The starting design was a 126-residue nanobody that sat against a bacterial thiol-disulfide oxidoreductase, mostly through its CDR2 and CDR3 loops.

Target sequence: MSLPDKPLLVYDGDCGFCRVWIARWRRTTGDRVEYAPYQEAAARFPEMPIERFRGAVQLVEPDGRWSAGAEAVFRSLAHAPGRGWGLWLYLRLPGFAPVSEWCYRRVARHRSALERITRWIGW

Starting nanobody: QVQLVESGGGLVQAGGSLRLSCAASGRTFSDYNIGWFRQAPGKEREIVGAIIPGYGLIYYADSVRGRVTISRDYAQNTVYLQMNSLKPEDTAVYYCAAQKGSPTSFTLGAGGFDYWGQGTQVTVSS

Predicted structure:
Amino acid sequence: MSLPDKPLLVYDGDCGFCRVWIARWRRTTGDRVEYAPYQEAAARFPEMPIERFRGAVQLVEPDGRWSAGAEAVFRSLAHAPGRGWGLWLYLRLPGFAPVSEWCYRRVARHRSALERITRWIGW
Amino acid sequence: QVQLVESGGGLVQAGGSLRLSCAASGRTFSDYNIGWFRQAPGKEREIVGAIIPGYGLIYYADSVRGRVTISRDYAQNTVYLQMNSLKPEDTAVYYCAAQKGSPTSFTLGAGGFDYWGQGTQVTVSS
């Protein structure tokens, strides 16, 4: 696999709920983080099983760090000025990491329903 | 705690093969990612490859891709680095390193590995 020149967040491009959140995160981080669907980016990482990309977002950083799920979200946001507090909590507050990852998995499992609710409330 | 001991280093002719072993004591390897690093004189320590079982992933550096294979024997708590088609440029001290496994992250950088072996010398003569 080849490492990116700047942080790269890989997401499921066929997931409408995911695309909504990617758009919000992209506005927050600007050009500090690249965003690509795994449908386009997975060929760069042939060693990574495709099921990992389908199951959760993946963040690959230039220094060789690879992270997934809620950790990947917090780490990608930490590249934005003033947005490192979530990662700090994730790494330092006991219980925050497992709760965050549990919440992430629940959201990922129910994303069709959550997409419908999001549209209903105008969010 | 994990204690790591490398073995299998030595002198070999160019084009030859060598198998390095990394034995762990204290705890099973099943909870750890294992990396192989090397450091030639006057150069920075560089990754050769790593096994990341939680991701089902084995990584190889481009400089050795196609010439090395990493394997794991869970029963003997040992990781192997099989090196083939050795070149004089492969001459270095080879280190085994361990990183606590995580379901959500790993790193290939040396700074992310907490436990290191003493190293074993590999010398490839021309």
């Amino acid at each position: 696999m080849s490492l990116p020149d700047k942080p790269l967040l890989v997401y499921d491009g066929d997931c409408g709920f995911c695309r909504v959140w990617i758009a919000r995160w992209r506005r927050t981080t600007g050009d500090r983080v690249e965003y690509a669907p795994y449908q386009e980016a997975a060929a760069r990482f042939p060693e990574m099983p495709i099921e990992r990309f389908r199951g959760a977002v993946q963040l690959v950083e230039p220094d060789g760090r690879w992270s997934a799920g809620a950790e990947a979200v917090f780490r990608s946001l930490a590249h934005a000025p003033g947005r490192g507090w979530g990662l700090w909590l994730y790494l330092r507050l006991p219980g925050f990491a497992p709760v965050s990852e549990w919440c992430y998995r629940r959201v990922a499992r129910h994303r069709s329903a959550l997409e419908r609710i999001t549209r209903w409330i105008g969010w | 705690q994990v204690q790591l001991v490398e073995s299998g280093g030595g002198l070999v002719q160019a084009g030859g093969s060598l198998r390095l072993s990394c034995a762990a004591s204290g705890r099973t390897f099943s909870d750890y990612n294992i990396g192989w690093f090397r450091q030639a004189p006057g150069k920075e320590r560089e990754i050769v490859g790593a096994i990341i079982p939680g991701y089902g992933l084995i990584y190889y550096a481009d400089s050795v891709r196609g010439r090395v294979t990493i394997s794991r024997d869970y029963a003997q708590n040992t990781v192997y680095l099989q090196m083939n088609s050795l070149k004089p440029e492969d001459t270095a001290v080879y280190y085994c390193a361990a990183q606590k496994g995580s379901p959500t992250s790993f790193t290939l950088g040396a700074g992310g590995f907490d436990y290191w072996g003493q190293g074993t010398q590999v010398t490839v003569s021309s």

CDR3 ran alongside a target strand, with binder T104, F106 and L108 making backbone hydrogen bonds to target A68, W66 and G64. From CDR2, Y55 and L57 leaned on the patch around target M48, while the binder's framework R65 formed a salt bridge with target E47. Numbering is sequential along each chain and follows no antibody scheme. Every structure and binding outcome here was computed, and none was measured.

## Round 1: P103A and F106I

Binder P103 only grazed target R52, while F106 rested on target M48 and W66. The P103A and F106I variant was predicted to bind far less avidly than the baseline, the best design so far. It could not be placed reliably on the target. Losing the aromatic ring or the proline's stiffness may have unsettled CDR3.

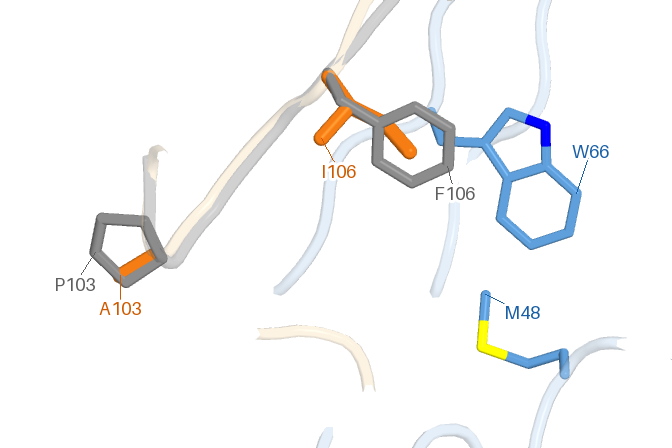
P103A and F106I near target M48 and W66, with old side chains gray, new ones orange and target residues blue. Only one of the repeated predictions is pictured each time, with dashes for its possible hydrogen bonds; the description keeps to bonds found in a majority of the models.

## Round 2: Y55F and F106W

Binder Y55 lay against target M48, R52 and W66, sharing the methionine and tryptophan with F106. For Y55F with F106W, the model expected binding to hold. F55 added a contact with target A68, while W106 kept its backbone bond but traded target M48 for M1. Neither replacement was kept.

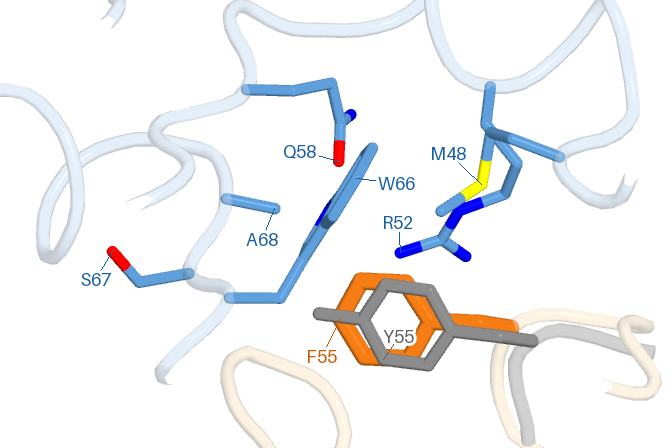
Y55F among target M48, R52, W66 and A68.

## Round 3: Y55F

Alone, Y55F simply removed the hydroxyl from the ring touching target M48, R52 and W66. Against the baseline, it raised predicted affinity, and it was carried forward. F55 kept those contacts and again reached target A68, suggesting that this largely nonpolar spot suits a plain ring. By implication, F106W had probably cancelled the gain in round 2.

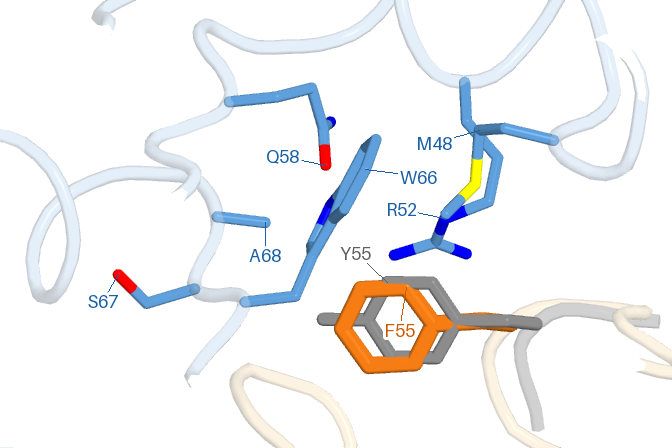
Y55F beside target M48, R52, W66 and A68.

## Round 4: T104K

Binder T104 hydrogen-bonded to target E71 and Y90 and pressed against E71 and E101. With T104K, modelled binding weakened. Lysine kept the backbone bond and the contact with target E101 but lost both side-chain hydrogen bonds, and a new bond from binder P103 to target R52 did not compensate. A positive charge looks attractive near two glutamates, but a short, well-placed hydroxyl apparently mattered more.

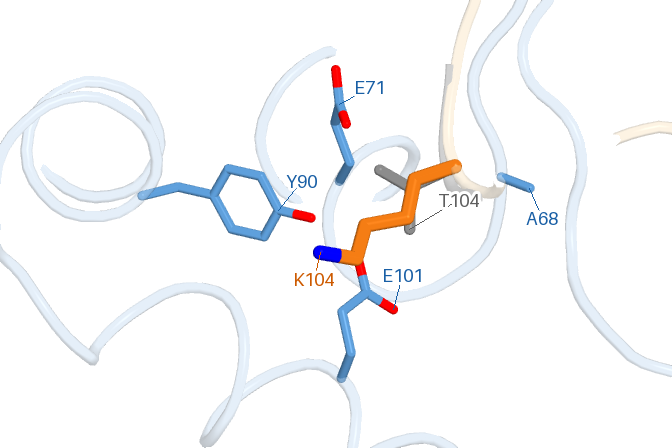
T104K with target A68, E71, Y90 and E101.

## Round 5: I58T

Binder I58 made only glancing contact with target E47. In terms of predicted binding, I58T was neither a gain nor a loss. Threonine was equally peripheral, which probably explains why, and the baseline stood.

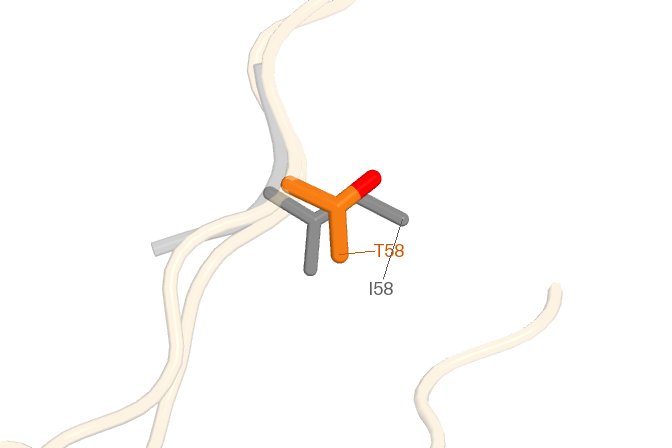
I58T, with no target residue close enough to draw.

## Round 6: F106P and T107M

Next came F106P and T107M, where phenylalanine had covered target M48 and W66 and threonine had leaned on target R65. The pair hurt predicted binding badly, and no dependable binding position emerged. Proline lacks the backbone NH used in strand pairing, making it a plausible culprit, though the two effects were not separated.

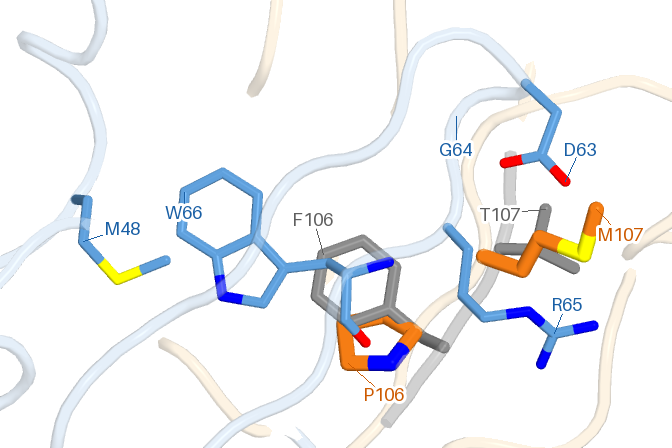
F106P and T107M near target M48, R65 and W66.

## Round 7: Y59G and F106A

These replacements removed two binder rings: Y59, which touched target M1, and F106, which touched target M48 and W66. The variant was expected to bind much less avidly than the baseline. A106 retained only its backbone bond, and G59 left target M1, which binder L108 picked up. Strand pairing apparently could not make up for the missing side chains.

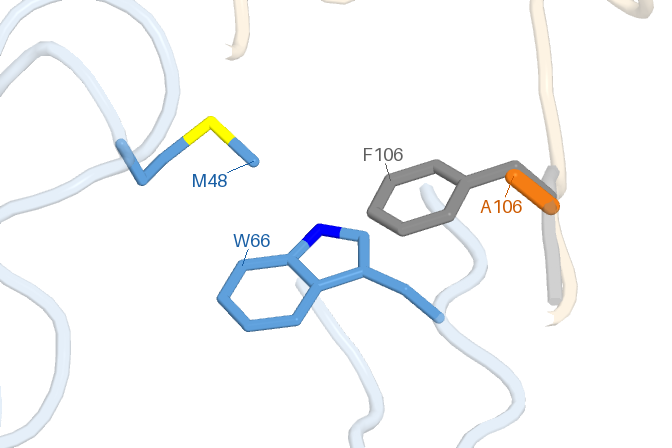
F106A opposite target M48 and W66.

## Round 8: F55H and T104L

Binder F55 nestled among target M48, R52, W66 and A68, and T104 bonded to target E71 and Y90. For F55H with T104L, the model expected binding to fall steeply. The complex was too uncertain to read contacts from. Either a polar ring in a greasy spot or a greasy side chain in a polar one could have been responsible.

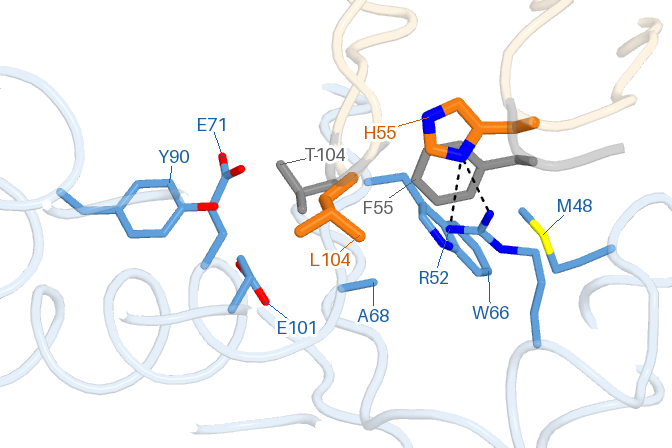
F55H and T104L with target M48, W66, E71 and Y90.

## Round 9: Y59Q

Binder Y59 rested on target M1. Y59Q kept computed affinity at the baseline level and was not retained. Glutamine still touched target M1 and added a hydrogen bond to target E47, while binder D62 and L108 also engaged that methionine. The extra contacts brought no evident benefit.

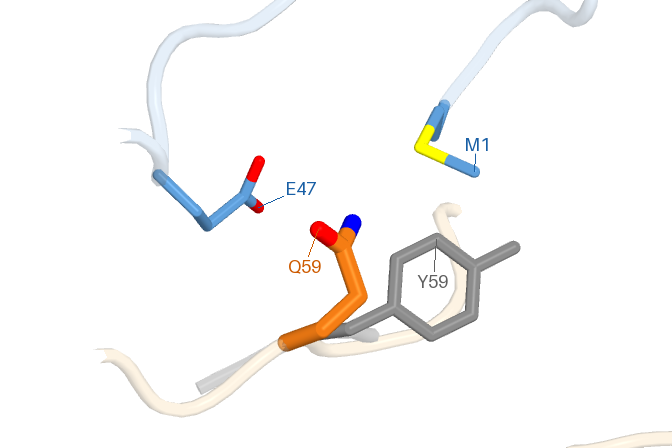
Y59Q beside target M1 and E47.

## Round 10: L57Y and Y59T

In the baseline, binder L57 lay on target E47 and M48, and Y59 on target M1. With L57Y and Y59T, predicted binding improved, and both joined the baseline.

Y57 kept leucine's partners, while the smaller T59 only brushed the target. Binder L108 settled against target M1, and binder G54 lost its backbone bond to target R52. The loop may have fitted better with its bulk redistributed, but neither replacement can take the credit alone.

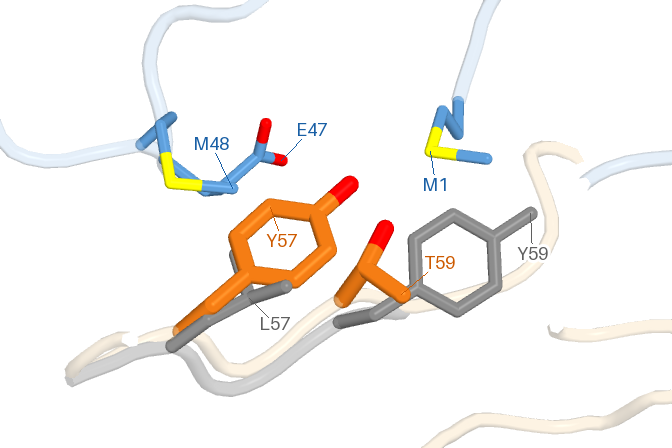
L57Y and Y59T near target M1, E47 and M48.

## Round 11: Y57L and D114A

Binder Y57 covered target E47 and M48, whereas D114 had no lasting target contact. For predicted binding, Y57L with D114A was neither a step forward nor back, so the baseline stayed. Leucine made the same contacts, the G54 bond returned, and binder T59 bonded to target E47. Position 57 did not seem to require a ring.

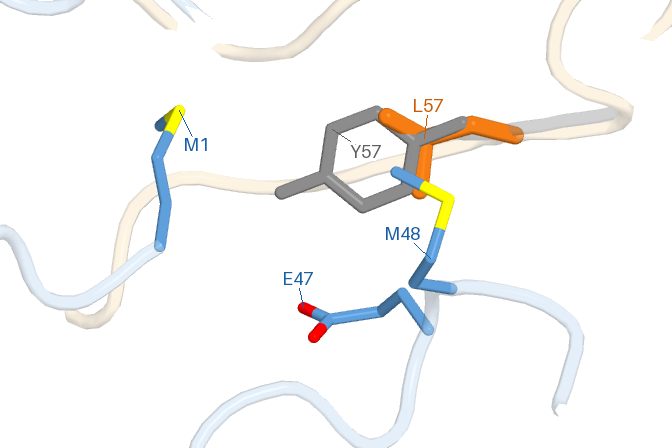
Y57L with target M1, E47 and M48.

## Round 12: G54N

Now consider G54N, at a binder glycine that just skimmed target R52. It left predicted binding about the same and was not kept. Asparagine hardly reached the arginine either, so its amide probably had little to offer.

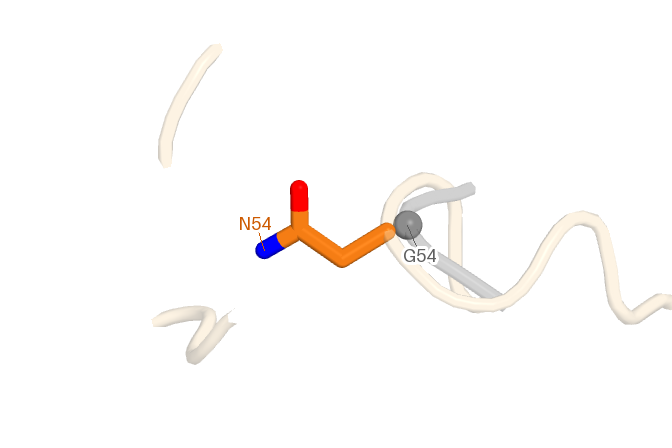
G54N, with no target residue near enough to show.

## Round 13: Y57A and T107S

Binder Y57 sat on target E47 and M48, and T107 on target R65. The Y57A and T107S variant was predicted to bind far less avidly than the baseline. Both smaller residues made only faint contact. Binder I52 gained target M48 and T59 bonded to target E47, but F55 exchanged target W66 and A68 for P49. Bulk at 57 may help hold F55 in place, although this pair did not isolate that effect.

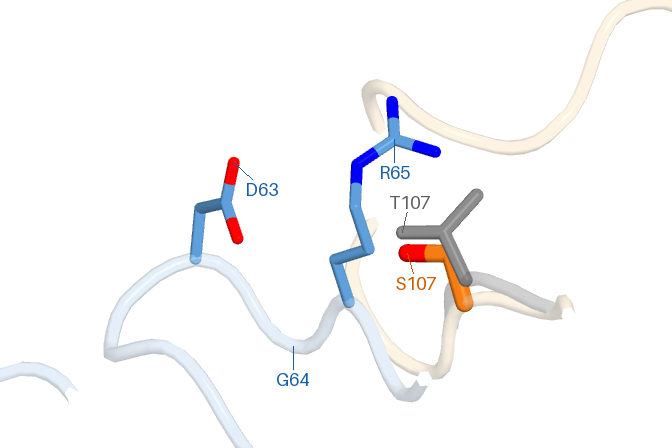
T107S near target D63, G64 and R65.

## Round 14: F55H and F106Y

Binder F55 and F106 both pressed on target M48 and W66. For F55H with F106Y, the model expected binding to drop sharply, and it found no convincing arrangement of the complex. Both replacements added polar groups, which may be costly to bury against this patch.

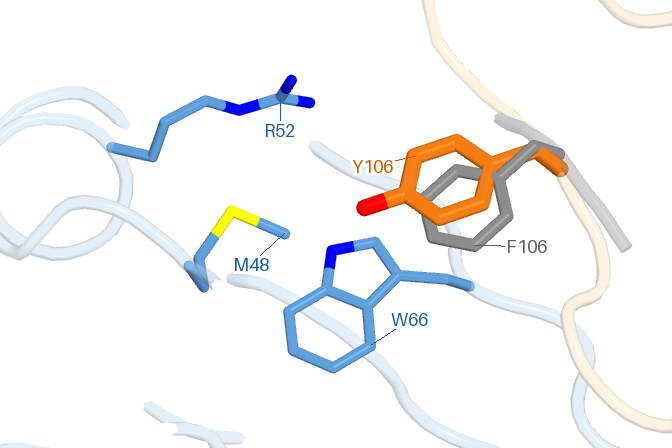
F106Y beside target M48, R52 and W66.

## Round 15: T104S

By now, binder T104's side chain bonded to target E71 and touched E101, without its earlier bond to target Y90. T104S left modelled affinity level with the baseline, and threonine stayed. Serine kept the bond to target E71, regained Y90 and gave up E101, supporting the idea that the hydroxyl is what counts.

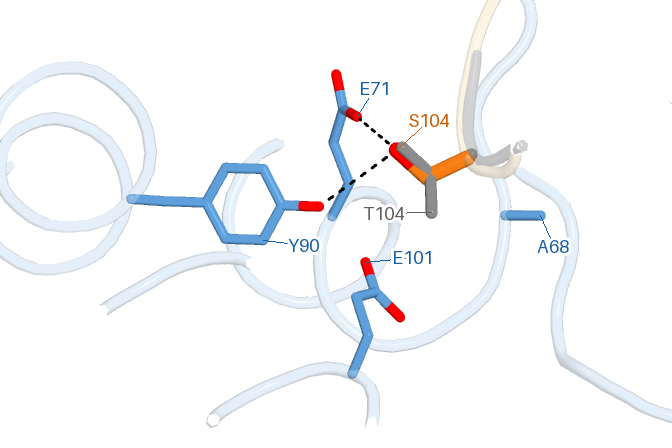
T104S among target A68, E71, Y90 and E101.

## Round 16: T104G and G109A

Binder T104 offered its hydroxyl to target E71, while G109 lightly brushed target D63. With T104G and G109A, predicted binding weakened. G104 kept only the backbone bond to target A68, and A109 remained marginal. New contacts elsewhere with target M1 and R52 did not rescue the design, and the missing hydroxyl is the likelier cause.

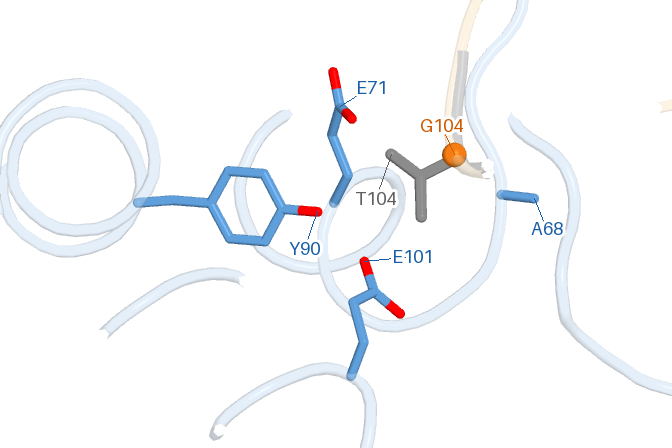
T104G with target A68, E71, Y90 and E101.

## Round 17: Y57L and S105T

Binder Y57 touched target E47 and M48, and S105 touched target S67 while bonding to E71. In terms of computed binding, Y57L with S105T was a draw, and neither was kept. L57 held the same partners. T105 gained hydrogen bonds to target R65, S67 and the W66 backbone but lost the one to E71, perhaps an even trade.

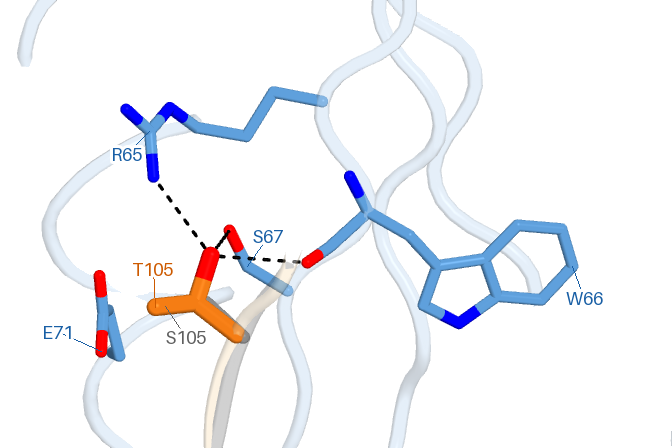
S105T near target R65, W66, S67 and E71.

## Round 18: T107S and G109A

That brings us to T107S and G109A, where threonine had leaned on target R65 and glycine had grazed target D63. Together they helped predicted binding and were kept. S107 only skimmed target G64 and R65, and A109 still grazed D63, so the contacts do not explain the gain. The result does point toward Y57A and T104G as the trouble in rounds 13 and 16.

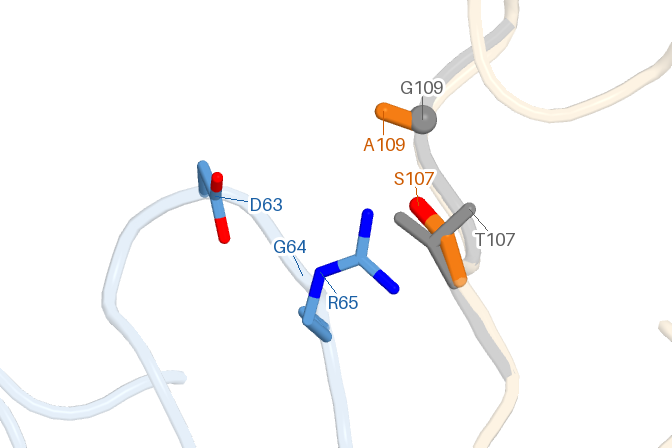
T107S and G109A beside target D63, G64 and R65.

## What this target wants

The best design came from round 18 and carried Y55F, L57Y, Y59T, T107S and G109A. It was predicted to bind far better than the start, with a confidently modelled interface.

Final nanobody: QVQLVESGGGLVQAGGSLRLSCAASGRTFSDYNIGWFRQAPGKEREIVGAIIPGFGYITYADSVRGRVTISRDYAQNTVYLQMNSLKPEDTAVYYCAAQKGSPTSFSLAAGGFDYWGQGTQVTVSS

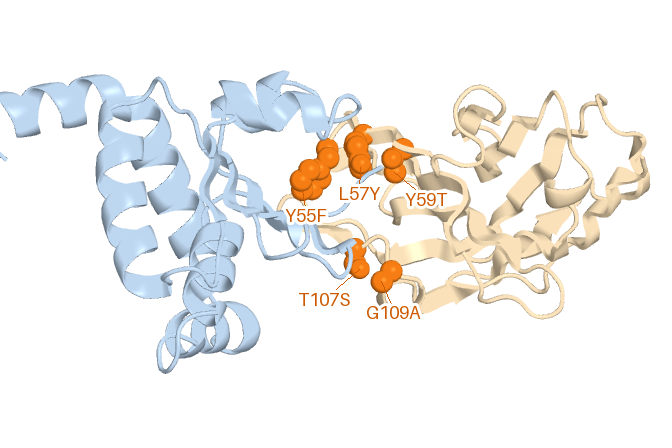
The final complex, with the target pale blue, the binder pale orange and side chains that differ from the start as orange spheres.

The predictions favor a CDR3 whose backbone pairs with target A68, W66 and G64 through binder positions 104, 106 and 108. At 104 they favor a small hydroxyl side chain, threonine or serine, that reaches target E71. Over target M48 and W66 they favor phenylalanine at binder 55 and 106, flanked by tyrosine or leucine at 57, though only 55 was tested alone. Threonine at 59, serine at 107 and alanine at 109 were favored as members of pairs.

The replacements to avoid, on these predictions, are those that remove the hydroxyl at 104, strip the ring from 106, shrink 57 to alanine or put histidine at 55, with most of that evidence coming from double replacements. Extra hydrogen bonds at the edge of the interface were no guarantee of better predicted binding.